# Fitting an antibody to an MCpol domain

The starting design is an antibody Fv set against an MCpol domain-containing protein from Bacteroidota. Its heavy-chain CDR-H2 covers a patch where a helix meets the target's strands, CDR-H3 reaches the end of another helix, and the light chain lies along the first helix and the loop after it. Every structure and outcome here is a prediction, with no binding measurements behind it.

Target: MKYQFAFFDGDNVGNTLEILLLDNNVRQAQNLSENINRAIIEIKEKLQNKGDIIIAGGDDILVRLKNDDDLVKILEDIRQIFANTTGLTISCGVGKDIQTAIYQLSIAKLYGKNQIKFSK

Starting antibody: VH: QVQLVESGGGVVQPGRSLRLSCAASGFTLDDYQMHWVRQAPGKGLEWVAVIYDDGEFDYYADSVKGRFTISRDNSKNTLYLQMNSLRAEDTAVYYCARIIKEPGSGGNAFDIWGQGTMVTVSS VL: DIQMTQSPSTLSASVGDRVTITCRASQSVINALAWYQQKPGKAPKLLIYKASTLQSGVPLRFSGSGSGTEFTLTISSLQPDDFATYYCQQRATFFTFGQGTKVEIK

Predicted starting complex, target first:
């Protein structure tokens, strides 16, 4: 069975929270933190029986998924769930091992965030 | 100098097949997400399919899923769309398009388009 | 699916006019929005991506604004070359285009 690792990381989450706290917007920071938690819970539910969740916390998700016809759809759905729930985007790197997924995630971030990069 | 050129369009009867080609020049096709987008006569644009990296990952609009296959041949720097079980509603100009890949761009838009090739499906 | 609705569908304008076209998304696309220009018999041409970033080689009279669900394309002073159909496109999930706005000479 062929598998792919997908590593998701929220875009500008840390910076957004830091700006809110520096501006003394504590309630907005709390709301964002709560919405991120809800997004991660919803994403975990989406991934139920779809693969092995390795990390799911903060604004990060690492999952091993079957490389089948649903892979691209699942990854795009996760981006939409995070965006709809938090108002921030999420980037993803995909590869046949974790190191490759991490590398592709860094490429997604460098090329403007809010995207999925697959390994060549 | 960067260019995409589609070919292979024509008039066919419903239920038949066609294979469209999109020849790329001035860049390496394999480095980009490539797409097909179509436009029915007098209508707007409709996204059809994507192929990601070395042709391992692809996805399709629901209207064509199971009938169309996107592929590429890196040795010829050419993208393809195999269209099977054609229907009248597939009648359109078919464009190939390249996803933008500038630093900071987000990969959200098509920066290079071909001229299009017309597919007419009628009895 | 995210539906994209443009308004107006057709707009008559004169050279020198300020033209504004609106695009509304059925759900938030944050800033994942592009604008294209298309002339009859030609392929679309990218004008703006990420809601407000001007594509290289596009005249400065074009600008984009908005975020979330409502976006505008503005042509500050319409030129003869700008009579065309304009499309918005979202990329929050896959790709959806608006139905188009035709800008015609008055």
């Amino acid at each position: 069975m062929k598998y792919q690792f997908a590593f998701f990381d929220g875009d500008n989450v840390g910076n957004t929270l830091e700006i809110l706290l520096l501006d003394n917007n504590v309630r907005q920071a709390q709301n964002l933190s709560e919405n991120i938690n809800r997004a991660i819970i919803e994403i975990k539910e989406k991934l139920q029986n779809k693969g092995d969740i390795i990390i799911a916390g903060g604004d990060d998700i690492l999952v091993r998924l079957k490389n089948d016809d649903d892979l691209v759809k699942i990854l795009e759905d996760i981006r939409q769930i995070f965006a709809n729930t938090t108002g921030l985007t999420i980037s993803c790197g995909v590869g046949k091992d974790i190191q490759t997924a991490i590398y592709q995630l860094s490429i997604a971030k460098l090329y403007g965030k809010n995207q999925i990069k697959f390994s060549k | 100098q960067v260019q995409l050129v589609e070919s292979g369009g024509g008039v066919v009867q419903p239920g038949r097949s066609l294979r469209l080609s999109c020849a790329a020049s001035g860049f390496t096709l394999d480095d980009y997400q490539m797409h097909w987008v179509r436009q029915a006569p007098g209508k707007g644009l409709e996204w059809v399919a994507v192929i990601y990296d070395d042709g391992e990952f692809d996805y399709y609009a629901d209207s064509v899923k199971g009938r169309f296959t996107i592929s590429r041949d890196n040795s010829k720097n050419t993208l393809y769309l195999q269209m099977n079980s054609l229907r009248a509603e597939d009648t359109a100009v078919y464009y190939c398009a390249r996803i933008i890949k500038e630093p900071g761009s987000g990969g959200n838009a098509f920066d290079i388009w071909g001229q299009g090739t017309m597919v007419t499906v009628s009895s | 699916d995210i539906q994209m609705t443009q308004s107006p569908s057709t707009l008559s304008a004169s050279v020198g006019d300020r033209v504004t076209i609106t695009c509304r998304a059925s759900q938030s696309v944050i800033n994942a929005l592009a604008w294209y220009q298309q002339k009859p018999g030609k392929a679309p041409k990218l004008l703006i991506y990420k809601a407000s970033t001007l594509q290289s080689g596009v005249p400065l009279r074009f600008s984009g604004s908005g975020s979330g669900t409502e976006f505008t394309l503005t042509i500050s002073s319409l030129q003869p070359d700008d009579f065309a159909t304009y499309y918005c496109q979202q990329r929050a999930t896959f790709f959806t285009f608006g139905q188009g706005t035709k800008v015609e000479i008055k």

Residues are numbered sequentially along each chain, not by an antibody scheme. Each design mutates the incumbent, the best design so far, and is compared with it.

## CDR-H3 beside the target's Tyr111

Design 1 changes heavy-chain lysine 101 to glutamine, and predicted binding is improved. Both side chains rest against the target's Tyr111, but heavy-chain Gly104 now adds a backbone hydrogen bond to the target's Leu110. Shedding a positive charge near the target's Lys117 may help the loop settle. This design becomes the incumbent.

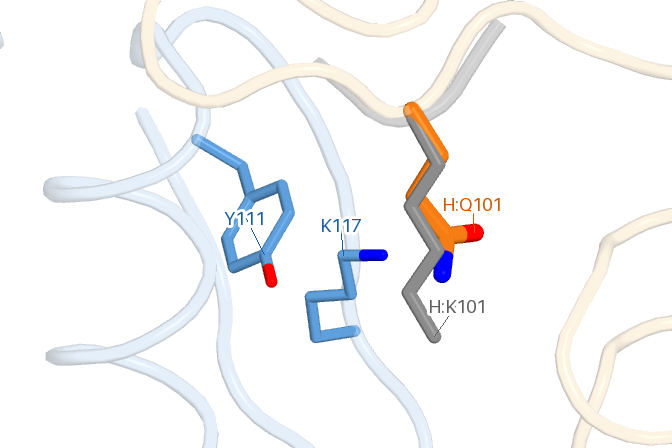
Heavy-chain lysine 101 to glutamine near the target's Tyr111 and Lys117, with the old side chain gray, the new one orange and target residues blue. Only one of the repeated predictions is pictured each time, with dashes for its possible hydrogen bonds; the discussion ignores those that don't recur across predictions.

## The CDR-H2 patch and the light-chain loops

Design 2 combines heavy-chain phenylalanine 57 to asparagine, heavy-chain glycine 106 to leucine and light-chain serine 28 to tyrosine. It is expected to be a much weaker binder. In CDR-H2, Phe57 spans the target's Gln4, Asn67, Leu71, Val72 and Phe118, whereas the smaller asparagine reaches only Val72 and Phe118. Leu106 trades the backbone bond to the target's Tyr111 for bonds to Gly112 and Asn114, and its neighbors lose their backbone bonds. Tyr28 in CDR-L1 gains contact with the target's Gln80, Asn84 and Gly87. Either heavy-chain change could be costly, but neither is isolated.

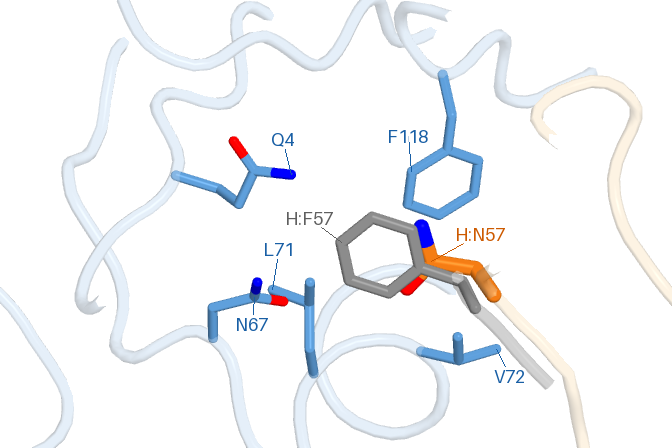
Heavy-chain phenylalanine 57 to asparagine, with the target's Gln4, Asn67, Leu71, Val72 and Phe118.

Design 3 pairs heavy-chain phenylalanine 57 to tyrosine with light-chain threonine 93 to serine, leaving predicted binding essentially unchanged. Tyrosine keeps the ring on the hydrophobic patch and hydrogen-bonds to the target's Gln4 and Asn67. In CDR-L3, Ser93 hydrogen-bonds to the target's Gln80, which threonine simply leans on. Backbone bonds lost at heavy-chain Ser105 and light-chain Ala92 may offset these gains. The incumbent stays.

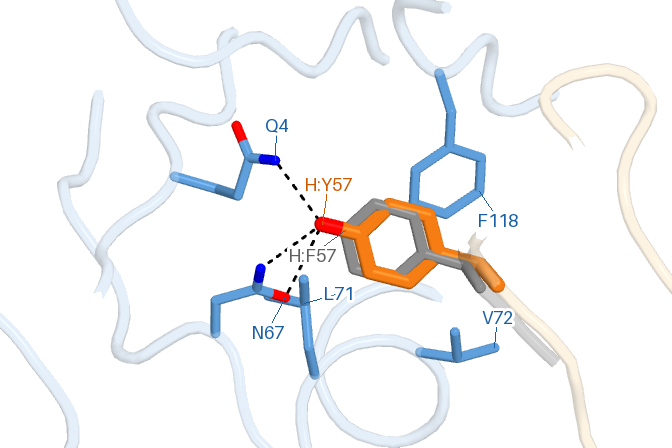
Heavy-chain phenylalanine 57 to tyrosine among the target's Gln4, Asn67, Leu71, Val72 and Phe118.

In design 4, heavy-chain aspartate 58 to serine is computed to be unfavorable. Either residue only grazes the target's Val72, though light-chain Phe94 loses contact with the target's Lys73. Direct contacts explain little, and the aspartate may instead help position CDR-H2.

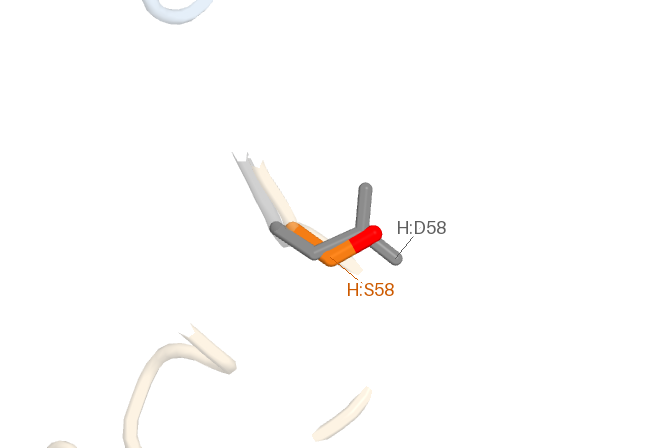
Heavy-chain aspartate 58 to serine, with no target residue near enough to draw.

Design 5 makes heavy-chain phenylalanine 57 to leucine, light-chain threonine 93 to glycine and light-chain phenylalanine 94 to methionine. Predicted binding is sharply reduced, and the complex cannot be placed reliably. In the incumbent, Phe57 and Phe94 both meet the target's Val72, with Phe94 also lying along Lys73 and Glu76. Removing both rings, while glycine loosens CDR-L3 and gives up the side-chain contact with the target's Gln80, plausibly undermines the interface.

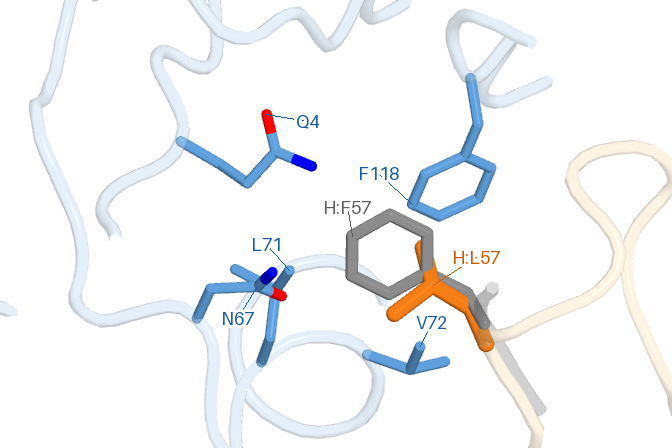
Heavy-chain phenylalanine 57 to leucine, shown with the target's Gln4, Asn67, Leu71, Val72 and Phe118.

Design 6 joins light-chain alanine 32 to valine with light-chain threonine 93 to serine, a pair computed to be strongly unfavorable. Ser93 again bonds to the target's Gln80. Position 32 in CDR-L1 stays marginal, brushing the target's Asn114 and now Thr89, while light-chain Phe94 loses the target's Val72. Since design 3 tolerates the serine, suspicion falls on the branched valine, which may crowd neighboring loops.

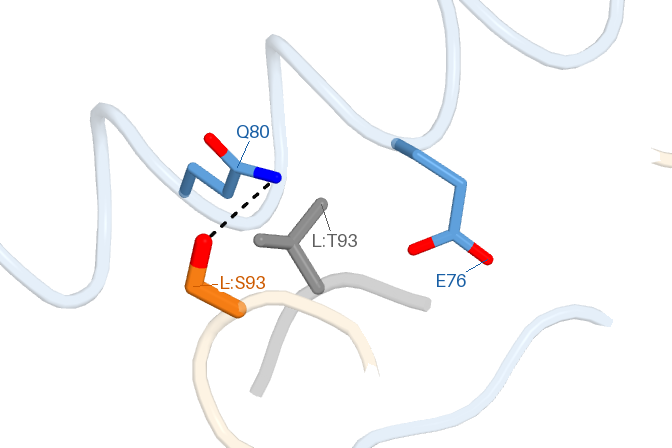
Light-chain threonine 93 to serine beside the target's Glu76 and Gln80.

## Across both chains

Design 7 carries heavy-chain aspartate 54 to tryptophan, heavy-chain glycine 106 to glutamine and light-chain arginine 91 to lysine. Predicted binding is about the same. Trp54 in CDR-H2 contacts the target's Ser119 and Lys120 instead of Phe118. Gln106 bonds to the target's Gly112 and Asn114 in place of Tyr111, and heavy-chain Gln101 loses Tyr111. In CDR-L3, Lys91 preserves both arginine's salt bridge to the target's Glu76 and its like-charge proximity to Arg79. Contacts seem mostly exchanged, and the incumbent stays.

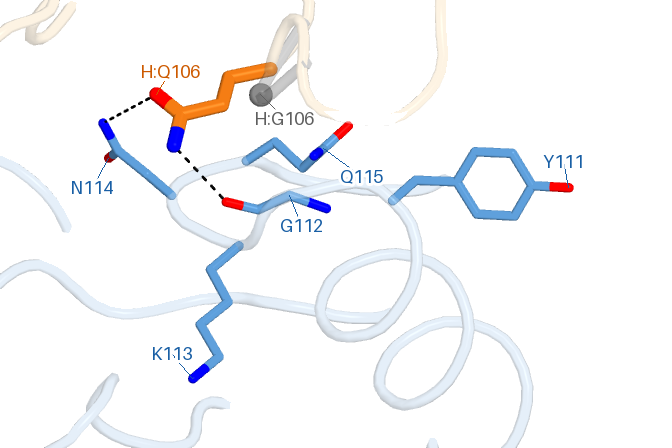
Heavy-chain glycine 106 to glutamine beside the target's Tyr111 through Gln115.

Design 8 introduces heavy-chain tyrosine 52 to tryptophan, heavy-chain glycine 106 to asparagine and light-chain serine 28 to arginine. A far weaker binder is expected. The antibody moves to another site, where Trp52 and Asn106 bond to the target's Asp52 and Arg28 pairs with its Glu45. Tyr52 normally sits against the target's Val72 and Phe118, and a larger ring may not fit there, though any of these mutations could drive the move.

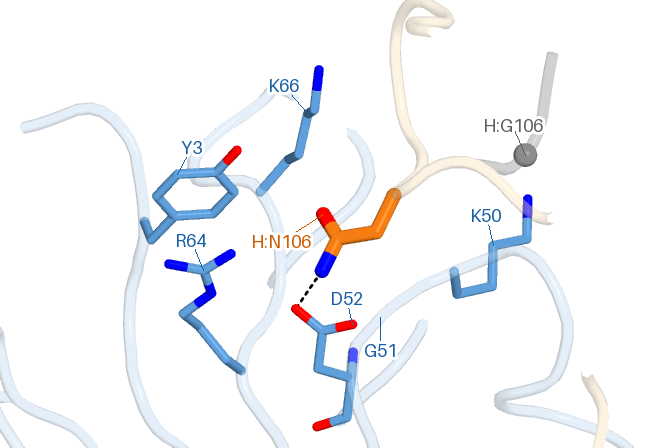
Heavy-chain glycine 106 to asparagine near the target's Lys50, Gly51 and Asp52, with the old binder laid onto the new pose.

Design 9 makes light-chain isoleucine 30 to valine, alanine 92 to valine and threonine 93 to serine, together computed to be favorable. In CDR-L1, Val30 keeps the target's Gly87, Leu88 and Thr89 but releases Ala83. Val92 in CDR-L3 picks up that alanine while retaining the backbone bond to the target's Arg79, and Ser93 bonds to Gln80. The valines appear to share this small nonpolar surface well, although no mutation can take sole credit. All three carry into the new incumbent.

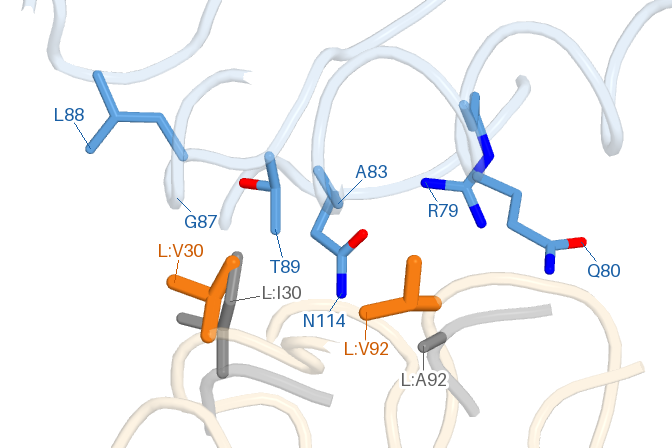
Light-chain isoleucine 30 to valine and alanine 92 to valine, near the target's Arg79, Gln80, Ala83 and Gly87 through Thr89.

Design 10 combines heavy-chain tyrosine 52 to lysine, heavy-chain phenylalanine 57 to tyrosine and light-chain valine 30 to isoleucine. Predicted binding is greatly reduced, with no dependable placement. The incumbent's Tyr52 covers the target's Val72 and Phe118 and hydrogen-bonds to Glu76. Tyr57 and Ile30 are tolerated together in design 3, so the likeliest cause is a flexible, charged lysine replacing that ring, although Ile30 might also crowd the new Val92.

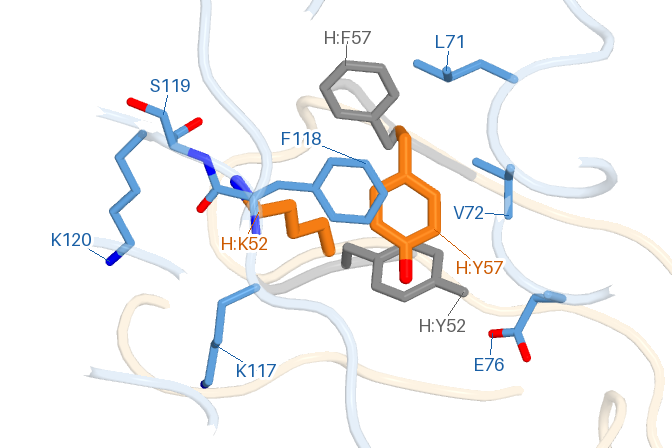
Heavy-chain tyrosine 52 to lysine and phenylalanine 57 to tyrosine, laid onto the earlier pose near the target's Val72, Glu76 and Phe118.

## CDR-H3 and CDR-L3

With heavy-chain glutamate 102 to isoleucine and glycine 106 to serine, design 11 leaves predicted binding effectively unchanged. Position 102 hardly reaches the target's Tyr111 in either form, and Ser106 keeps glycine's backbone bond to it, which needs no particular side chain. Neither mutation is kept.

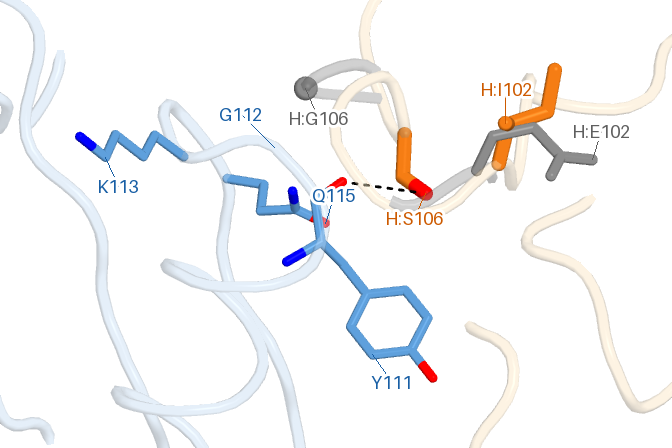
Heavy-chain glutamate 102 to isoleucine and glycine 106 to serine near the target's Tyr111, Gly112, Lys113 and Gln115.

Design 12 changes only light-chain phenylalanine 94 to tyrosine and is expected to bind much more weakly. Phenylalanine nestles against the target's Val72, Lys73 and Glu76, with a backbone bond to Glu76. Tyrosine merely skims Lys73, Glu76 and Asp77, and light-chain Ile2 and Gln27 lose contacts with the target's Gln80. There is apparently no comfortable place for the hydroxyl.

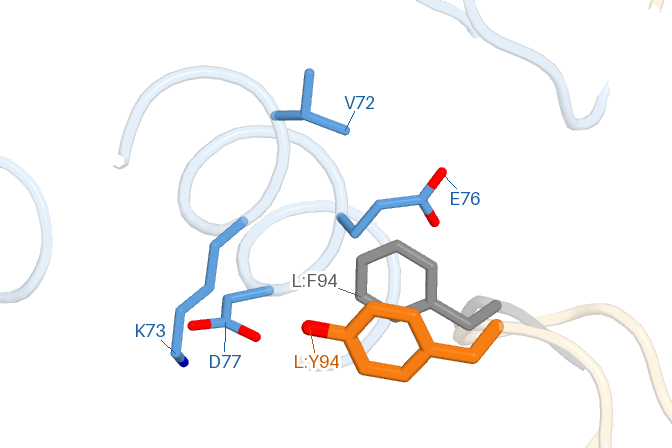
Light-chain phenylalanine 94 to tyrosine beside the target's Val72, Lys73, Glu76 and Asp77.

## CDR-H2 and CDR-L1

Design 13 pairs heavy-chain aspartate 54 to glutamine with phenylalanine 57 to tyrosine, and a stronger binder is expected. Gln54 keeps the target's Lys120 but leaves Phe118. Tyr57 again covers the hydrophobic patch and bonds to the target's Gln4 and Asn67. Elsewhere, heavy-chain Pro103 gains the target's Tyr111 and light-chain Val30 regains Ala83. Tyrosine suits a greasy patch with a polar rim, but design 3 shows no net gain with it, so the glutamine or the altered light chain may matter. This pair becomes part of the incumbent.

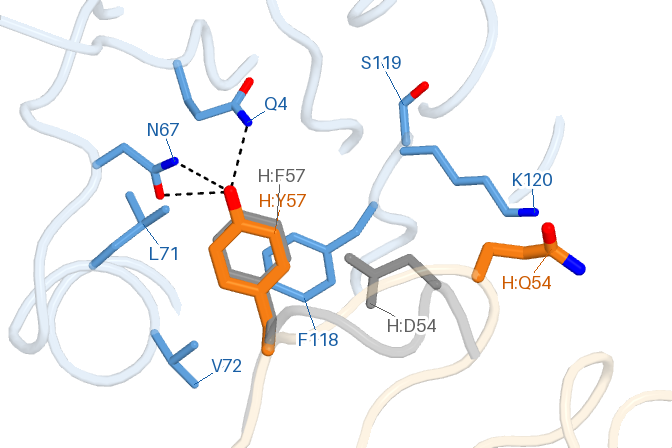
Heavy-chain aspartate 54 to glutamine and phenylalanine 57 to tyrosine, near the target's Gln4, Asn67, Val72, Phe118 and Lys120.

In design 14, light-chain valine 30 to tryptophan is computed to be highly unfavorable. Valine fits against the target's Ala83, Gly87, Leu88 and Thr89, whereas tryptophan reaches only Thr89 and Asn114. Light-chain Val92 also loses the target's Ala83, and light-chain Phe94 its bond to Glu76. The indole is probably too bulky here.

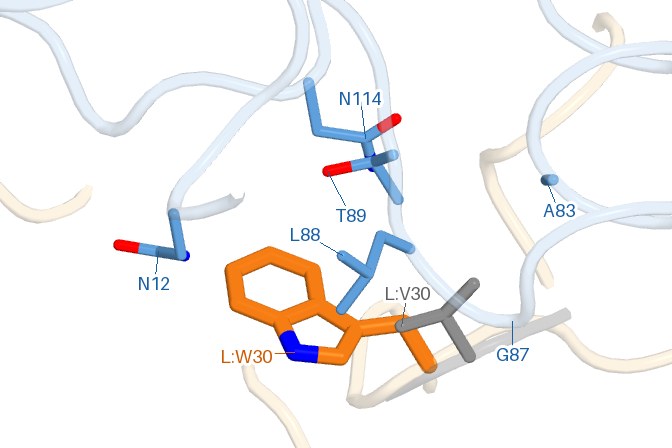
Light-chain valine 30 to tryptophan near the target's Ala83, Gly87 through Thr89 and Asn114.

## What the target asks of a binder

Design 13 is the best overall, with a confidently modelled interface and predicted binding far above the start. It carries heavy-chain Gln54, Tyr57 and Gln101, and light-chain Val30, Val92 and Ser93.

Final antibody: VH: QVQLVESGGGVVQPGRSLRLSCAASGFTLDDYQMHWVRQAPGKGLEWVAVIYDQGEYDYYADSVKGRFTISRDNSKNTLYLQMNSLRAEDTAVYYCARIIQEPGSGGNAFDIWGQGTMVTVSS VL: DIQMTQSPSTLSASVGDRVTITCRASQSVVNALAWYQQKPGKAPKLLIYKASTLQSGVPLRFSGSGSGTEFTLTISSLQPDDFATYYCQQRVSFFTFGQGTKVEIK

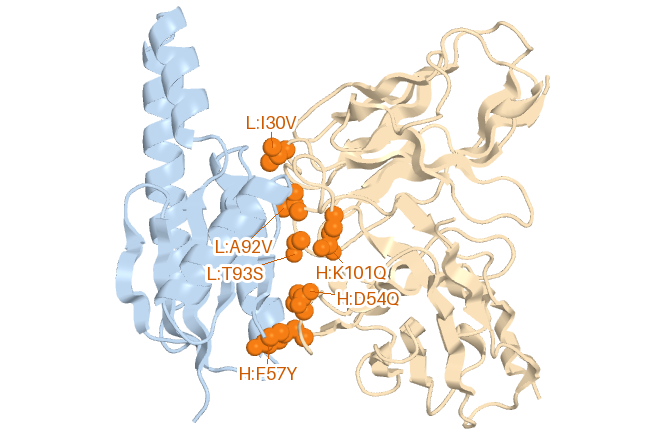
The final complex, with the target pale blue, the binder pale orange and side chains that differ from the start as orange spheres.

The predictions favor aromatic rings around the target's Val72 and Phe118: tyrosine at heavy-chain 52, tyrosine or phenylalanine at heavy-chain 57, and phenylalanine at light-chain 94. They favor modest aliphatic side chains at light-chain 30 and 92 around the target's Ala83, with a small hydroxyl-bearing residue at light-chain 93 facing Gln80. Beside the target's Tyr111, they prefer glutamine to lysine at heavy-chain 101, with CDR-H3 bonding through its backbone.

They disfavor tyrosine at light-chain 94, tryptophan at light-chain 30 and serine in place of heavy-chain Asp58. With less certainty, since these come in combinations, they also argue against replacing heavy-chain Tyr52, removing the ring at heavy-chain 57 or enlarging light-chain Ala32.